Substitutions in a minibinder against a Saprospiraceae methyltransferase

An arginine projects from a strand of the target, a methyltransferase from a Saprospiraceae bacterium, beside a patch of aromatic and aliphatic side chains. A 93-residue minibinder is modeled against this surface. All structures and binding outcomes described here are computed, and none is measured.

Target sequence: MDQNTETKSVFQFKQFKIYQDDNVMKVNTDAILLASWCEIKSDGRAIDIGTGTGVIALILAQKNKKLIIDAIDIDENAFLQASENFQKNELGKNITPHHCSFQQFSRTNKAIYDVIVTNPPFFSDGPVSINKKKANFRHDITLQRAELLEGVSKLLSEQGSFQMILPYEEGLKCISMAENVGLYLNKCTRVYSKKEKKTERLLMKFSKVKKLQPDYNTLIIMSENGKEYSREYKELTKELYLFL

Starting binder sequence: MRRKKMSFAELVEELLDEVEEILEEAESPEELEEAVKKLLKEYREEVGDELFDDLAMKLIKQLFEDNGNDDVSDDVMDVIKVIFDFAFDKYDD

Computed backbone of the complex, before any changes:
């Protein structure tokens, strides 16, 4: 008797579905926003670091069907769920899931990548109750980000780009850290939930080529009345959401 | 225009020193933000947009490095935000 009858939630996009078990992190606005925002110039190779359900990798594949994508997650449940989603969607045919850390992947992999994308863990995901535990968690994330940036610098082609999303303050620090490994900010979008709110996220594009004047802009997610998405967000995501 | 004659390294060092003085002297977040914006406006007007953007990014990096990277104080982070936003907002916005 098969007792695996737990209802999986399904997130339906225009061209694909995401199956998501209760045991994996579900599709969230940050992932959709990053993947929609990502610039992909041409055919080539890409990495989705921390793929989760595989949603970013599938959106990248939709944007360029010839892109060859490696999707990496250290969590076994995420790896299995992403694998299922790649198998069940035609867009997943050029996506290869990997169950490993990115640090391990970057040490053993010799391929060079044109696009690297990540929606990484935030400081806000850590302990809330004791200042010393908070400091240790932030230090651990900082070390992980330094290792991330080293691996990205190693695997990124000379014309490639590294694109990520972070909370505002964490993104400012990441920009500073990226320069230590020769990754320079080329584009940055400040993201607000509403016009009167403070900056909540940075969307950032880095490359190995320094731009004298990076491309800077602003994205507001919700309309002023708060009842629907803004025109800019609707345009950004029009090929994904069914009714936007 | 004294700042036009300075090397990039001299500009960074002087700008950093002046920001640090503001950090020591300001008595409120509003006073801190106002003083830093005034200073940044003077630099931008004197050295131009392209050199100023490079100065701003270098200044942010130096403020993180001088202040422990991991646990930058709220006041230092507020200054970093002011610098970043000033450099990338339109002058008239």
């Amino acid at each position: 008797m098969d007792q695996n009858t737990e209802t999986k939630s399904v997130f339906q996009f225009k061209q694909f579905k995401i199956y998501q078990d209760d045991n994996v992190m579900k599709v969230n606005t940050d992932a959709i926003l990053l993947a929609s925002w990502c610039e992909i110039k041409s055919d080539g190779r890409a990495i989705d670091i921390g793929t989760g359900t595989g949603v970013i990798a599938l959106i990248l594949a939709q944007k360029n069907k010839k892109l060859i994508i490696d999707a990496i997650d250290i969590d076994e449940n995420a790896f299995l769920q992403a694998s299922e989603n790649f198998q069940k969607n035609e867009l997943g045919k050029n996506i290869t899931p990997h169950h490993c850390s990115f640090q391990q992947f970057s040490r053993t992999n010799k391929a060079i990548y044109d696009v690297i994308v990540t929606n990484p863990p935030f400081f806000s995901d850590g302990p809330v109750s004791i200042n010393k535990k908070k400091a240790n968690f932030r230090h651990d994330i900082t070390l992980q980000r330094a290792e991330l940036l080293e691996g990205v610098s190693k695997l990124l082609s000379e014309q490639g780009s590294f694109q990520m999303i972070l909370p505002y303050e964490e993104g400012l620090k990441c920009i500073s850290m990226a320069e230590n490994v020769g990754l320079y900010l080329n584009k940055c979008t400040r993201v607000y939930s509403k016009k009167e709110k403070k900056t909540e996220r940075l969307l950032m594009k880095f490359s190995k080529v320094k731009k004298l004047q990076p491309d800077y802009n602003t994205l507001i997610i919700m309309s002023e009345n708060g009842k629907e998405y803004s025109r800019e967000y609707k345009e950004l995501t029009k090929e994904l959401y069914l009714f936007l | 225009m004294r700042r036009k004659k300075m090397s990039f390294a001299e500009l960074v060092e002087e700008l950093l020193d002046e920001v640090e003085e503001i950090l020591e002297e300001a008595e409120s977040p509003e006073e801190l933000e106002e003083a830093v914006k005034k200073l940044l406006k003077e630099y931008r007007e004197e050295v131009g947009d392209e050199l100023f953007d490079d100065l701003a990014m270098k200044l942010i990096k130096q403020l993180f490095e001088d202040n422990g990277n991991d646990d930058v104080s709220d006041d230092v982070m507020d200054v970093i935000k002011v610098i970043f936003d000033f450099a990338f907002d339109k002058y008239d916005d």

The arginine is target R190. At the start, binder helix 4 lies across it, with F84 against target Y168, L172, I175, C188 and R190. Binder helix 3 and the following loop meet the target helix bearing K173, S176 and N180. Each candidate carries substitutions in the working design, the best binder so far, and is compared with it.

(1) The first candidate combines D49→P and D85→E. Binder D49, in helix 3, only grazes target Q213, while D85, in helix 4, hydrogen-bonds to target Y168 and forms a salt bridge with R190. Predicted binding is about unchanged, and the starting sequence remains the working design. P49 makes no lasting contact. E85 keeps the hydrogen bond and salt bridge and also packs against R190, which suggests that the site accepts a longer acidic side chain.

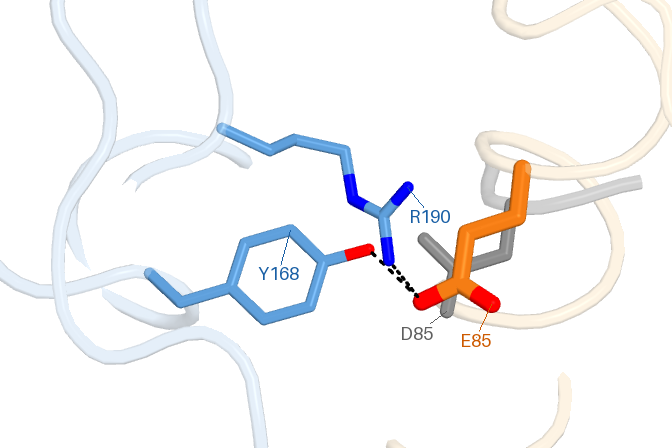
D85→E with target Y168 and R190; close-ups show the old side chain in gray, the new one in orange and target residues in blue. The close-ups each come from a single predicted structure, whose polar contacts are dashed; only those that persist from model to model count as bonds in the text.

(2) M77→K and D85→L both fall in helix 4, where the methionine rests against target E169 and the aspartate engages target Y168 and R190. In the model, the pair appears to impair binding severely, and it is discarded. No reliable bound arrangement emerges, so new contacts cannot be assigned. Leucine can offer neither a side-chain hydrogen bond nor a counter-charge to R190, a plausible cost, but its effect is not separated from that of K77.

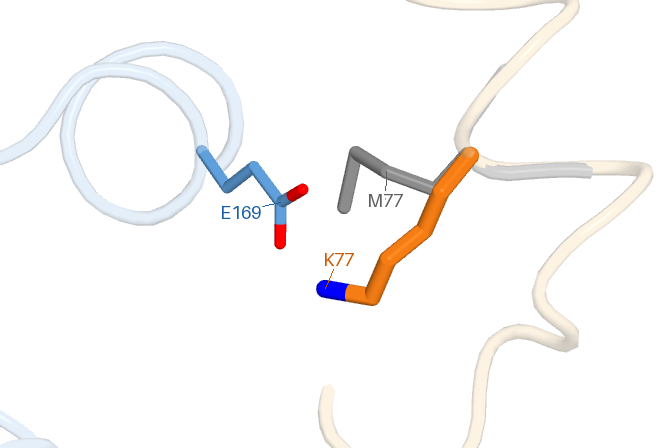
M77→K, laid onto the earlier design's pose, with target E169.

(3) D17→E lengthens an acidic side chain in binder helix 1 that has no persistent contact with the target. The candidate is expected to be on par with the working design, which stays. E17 is also clear of the interface, the likely reason that it matters little, although binder Y91 now packs against target Q213.

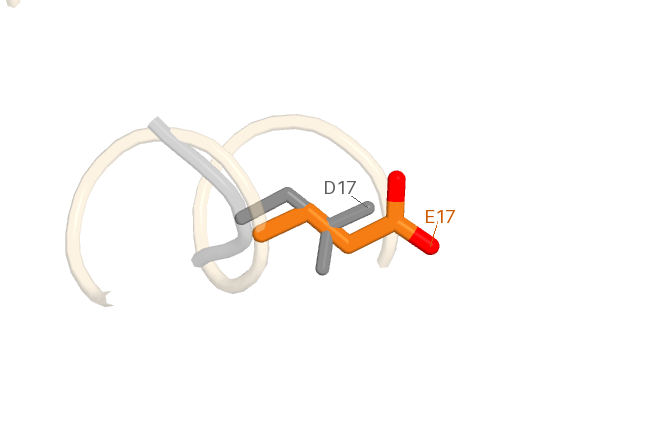
D17→E, with no target residue near enough to be drawn.

(4) E20→L exchanges a charge for a hydrophobic group at another helix 1 position away from the target. The predicted binding is again essentially the same, and the substitution is not kept. L20 finds no target surface to cover, so its hydrophobicity presumably adds nothing to the interface.

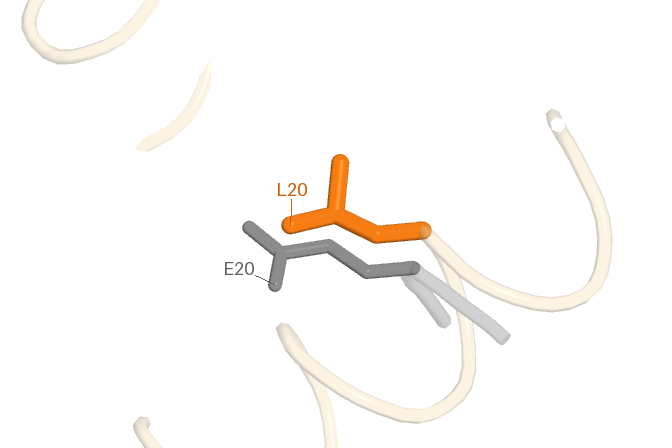
E20→L, with no target residue within drawing range.

(5) D85→W alone replaces the aspartate that bonds to target Y168 and R190. The modeled effect is to impair binding, and D85 is retained. Tryptophan still hydrogen-bonds to Y168 and packs on R190, but the salt bridge is gone, and binder F84 loses its packing against both residues. New contacts from binder E50 and M57 evidently do not compensate. Set beside the tolerated glutamate, this suggests that negative charge matters here, though the ring's bulk may also contribute.

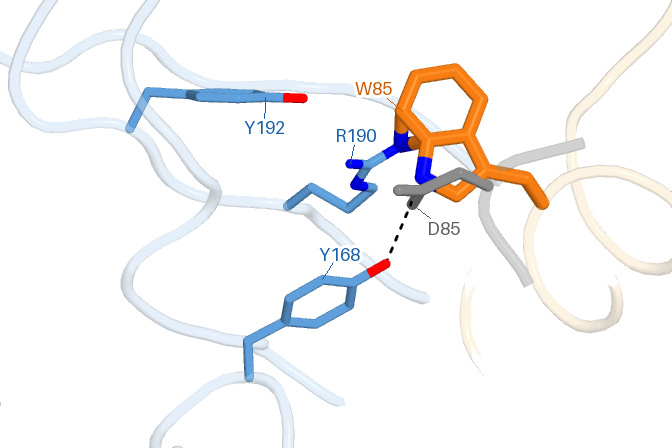
D85→W with target Y168, R190 and Y192.

(6) M77→K is now paired with F88→A. Binder M77 packs on target E169, and F88, further along helix 4, packs on target Y216. The candidate is predicted to bind more loosely than the working design and is dropped. K77 trades the methionine's packing for a salt bridge with E169, A88 still touches Y216, and binder F84 also reaches Y216. An exposed salt bridge may be a poor exchange for nonpolar packing, but this comparison cannot assign the loss to either substitution.

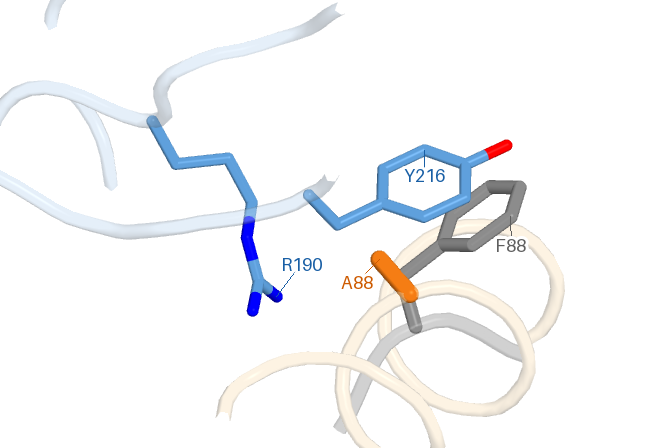
F88→A with target R190 and Y216.

(7) F64→Y and N69→D alter helix 3 and the following loop. Binder F64 lies against target L172 and K173, and N69 has a backbone hydrogen bond with K173. Computed binding is weakened, so neither change is carried forward. Y64 adds packing on target S176 and a hydrogen bond to the K173 backbone, while D69 keeps the backbone bond and adds a salt bridge with K173. Elsewhere, binder K61 loses its packing on S176, and F84 its packing on R190. The new polar contacts may come at the expense of the surrounding fit, with neither substitution singled out.

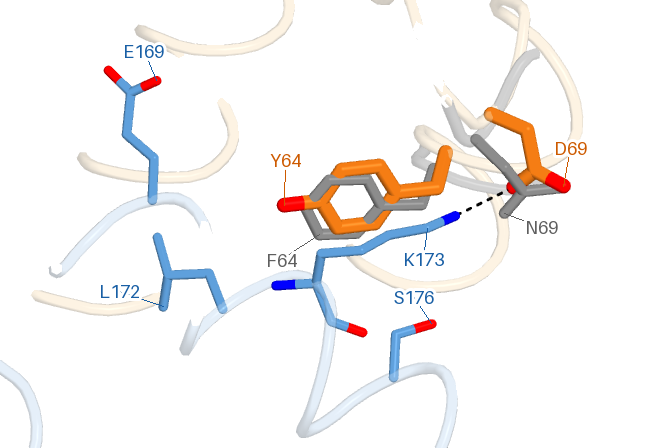
F64→Y and N69→D with target E169, L172, K173 and S176.

(8) D85→P puts proline in place of the acidic partner of target Y168 and R190. It appears to reduce binding in the model, and the working design stands. P85 only brushes target Y168, R190 and Y216, and binder F84 again loses its packing on R190. Proline can distort a helix, but the missing carboxylate is the simpler inference, since every candidate without an acid at position 85 has fared worse.

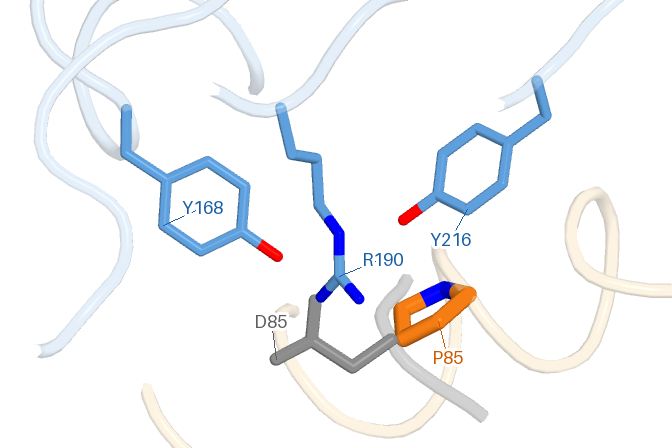
D85→P with target Y168, R190 and Y216.

(9) N69→Y changes only the loop asparagine, whose contact is the backbone hydrogen bond with target K173. The candidate is predicted to bind more tightly and becomes the working design. Y69 preserves that bond and packs against target K173, S176 and M177. The ring probably helps by covering the methionine and the aliphatic part of the lysine, a surface that the shorter asparagine and aspartate do not pack against.

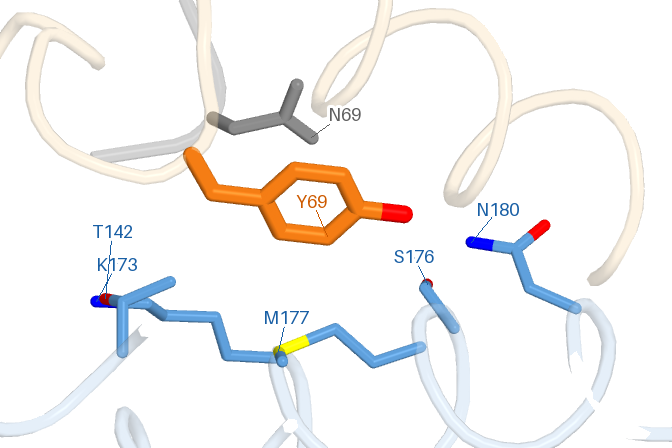
N69→Y with target T142, K173, S176, M177 and N180.

(10) K58→R and F88→A are made with Y69 in place. Here binder K58, in helix 3, forms a salt bridge with target E179 but lies near the like charge of target K210, and F88 packs on target C188, R190 and Y216. Predicted binding improves, and both substitutions enter the working design. R58 has no lasting target contact, so the attraction and the repulsion both disappear. A88 touches only Y216, which binder F84 now also reaches. Relief of repulsion or of crowding could explain the gain, but neither substitution is isolated. F88→A also appears in candidate 6, so its value may depend on the accompanying changes.

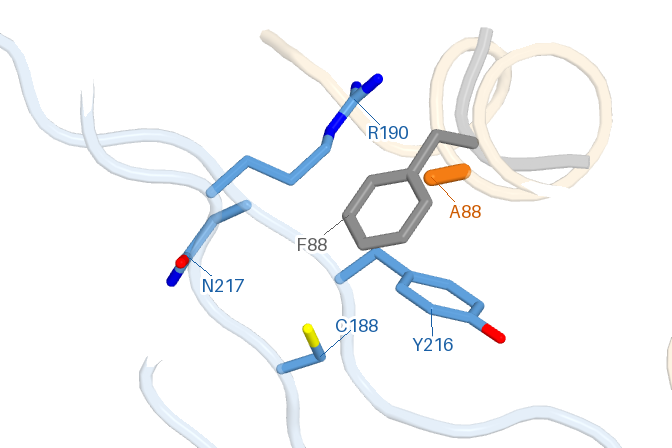
F88→A with target C188, R190, Y216 and N217.

(11) A88→Y returns an aromatic ring to the position where alanine touches target Y216. The modeled result is impaired binding, and A88 stays. Y88 packs on target C188, R190, Y216 and N217 and hydrogen-bonds to the backbone of C188, R190 and N217. These added contacts do not explain the loss. One possibility, consistent with candidate 10, is that a large ring here hinders the seating of helix 4 against the target strands.

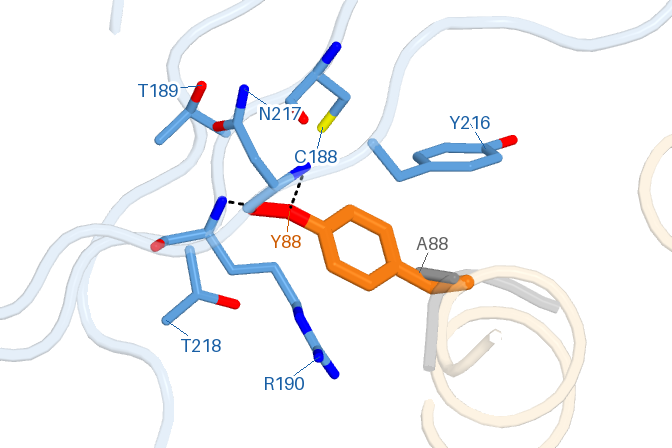
A88→Y with target C188, T189, R190, Y216, N217 and T218.

(12) D54→E extends a helix 3 residue that forms a salt bridge with target K210. The candidate is expected to bind about as well as the working design and is not adopted. E54 makes the same salt bridge, probably because a flexible lysine on a loop can meet an acid of either length.

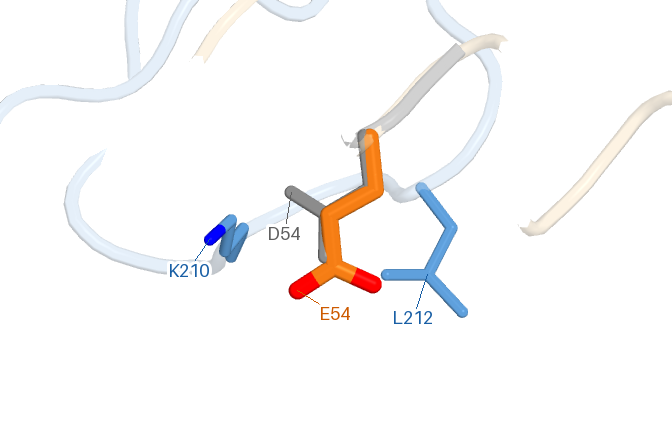
D54→E with target K210 and L212.

(13) Y91→S shortens a helix 4 residue that hydrogen-bonds to target Q213 and packs on Q213 and Y216. Computed binding is about unchanged, and Y91 remains. S91 keeps only the contact with Y216, suggesting that the tyrosine's interactions with Q213 contribute little.

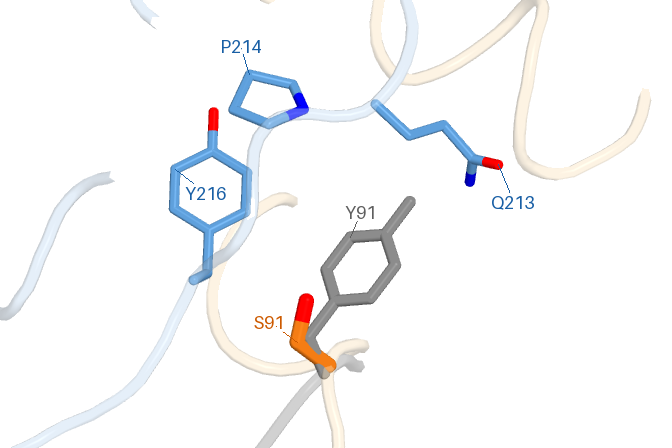
Y91→S with target Q213, P214 and Y216.

(14) D53→P replaces a helix 3 aspartate that packs on and hydrogen-bonds to target Q213. It appears to leave modeled binding largely unaffected, and the working design is kept. P53 only skims target L212, Q213 and P214. Binder D49 gains a backbone hydrogen bond with Q213, while E50 loses its packing on L212 and R58 approaches the like charge of target K210. This edge of the interface seems able to rearrange at little net cost.

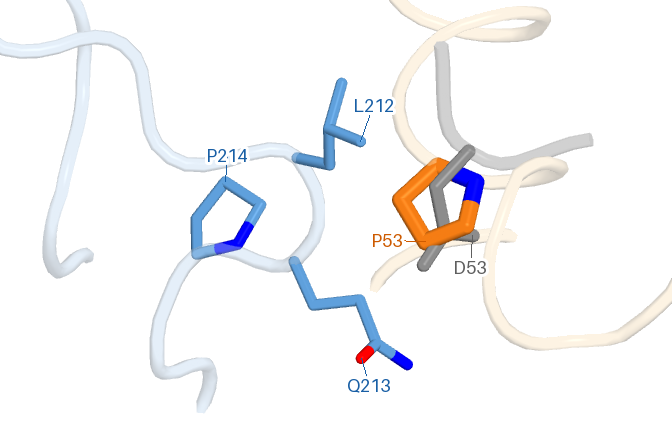
D53→P with target L212, Q213 and P214.

(15) K61→F is combined with I80→V. Binder K61, in helix 3, packs on target S176 and E179 and hydrogen-bonds to N180, while I80, in helix 4, packs on target L172. The candidate is predicted to be on par with the working design, and neither substitution is kept. F61 packs on S176, E179 and N180 without the hydrogen bond, and V80 still reaches L172. Binder E65 picks up a hydrogen bond to N180, which may offset the one lost, among smaller shifts nearby.

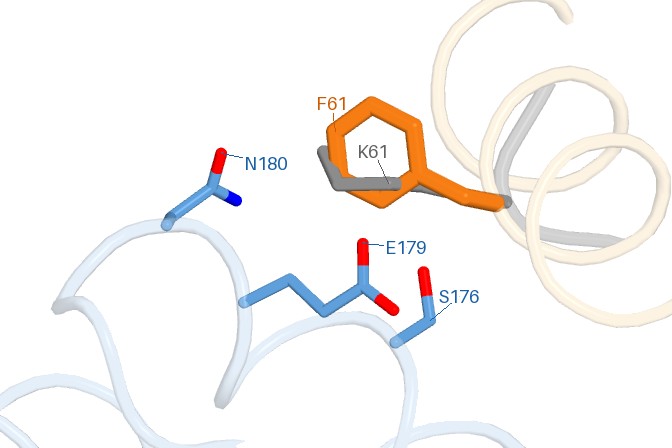
K61→F with target S176, E179 and N180.

The best design overall is candidate 10, which carries K58→R, N69→Y and F88→A. It is predicted to bind far better than the starting design, and its interface is modeled with confidence.

Final binder sequence: MRRKKMSFAELVEELLDEVEEILEEAESPEELEEAVKKLLKEYREEVGDELFDDLAMRLIKQLFEDNGYDDVSDDVMDVIKVIFDFAADKYDD

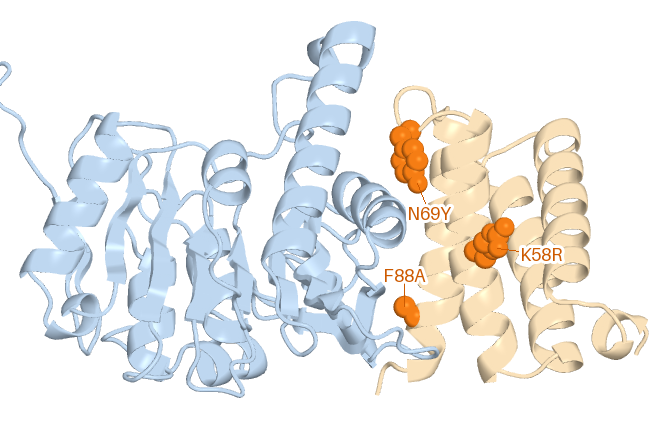
The whole final complex, with the target in pale blue, the binder in pale orange and the side chains that differ from the start as orange spheres.

For this target, the predictions favor an acid at binder position 85, aspartate or glutamate, facing target Y168 and R190, and a tyrosine at position 69 covering target K173, S176 and M177. Binder F84 sits on the patch formed by target L172, I175, C188, L202 and Y216, with F64 and I80 also against L172. K81 and D89 add salt bridges to target E169 and R190, respectively. F84, K81 and D89 are never varied, so their importance is inferred from contacts alone.

The best model has methionine at binder position 77, alanine at 88 and an arginine at 58 that makes no lasting target contact, although the last two are favored only as a pair. The predictions argue against an uncharged residue at 85, tyrosine at 88, and Y64 together with D69. Lysine at 77 is suspect, but is seen only alongside other changes. Binder positions 17, 20, 49, 53, 54, 61, 80 and 91 tolerate the substitutions tried with no clear predicted gain, and added hydrogen bonds or salt bridges do not by themselves signal tighter predicted binding.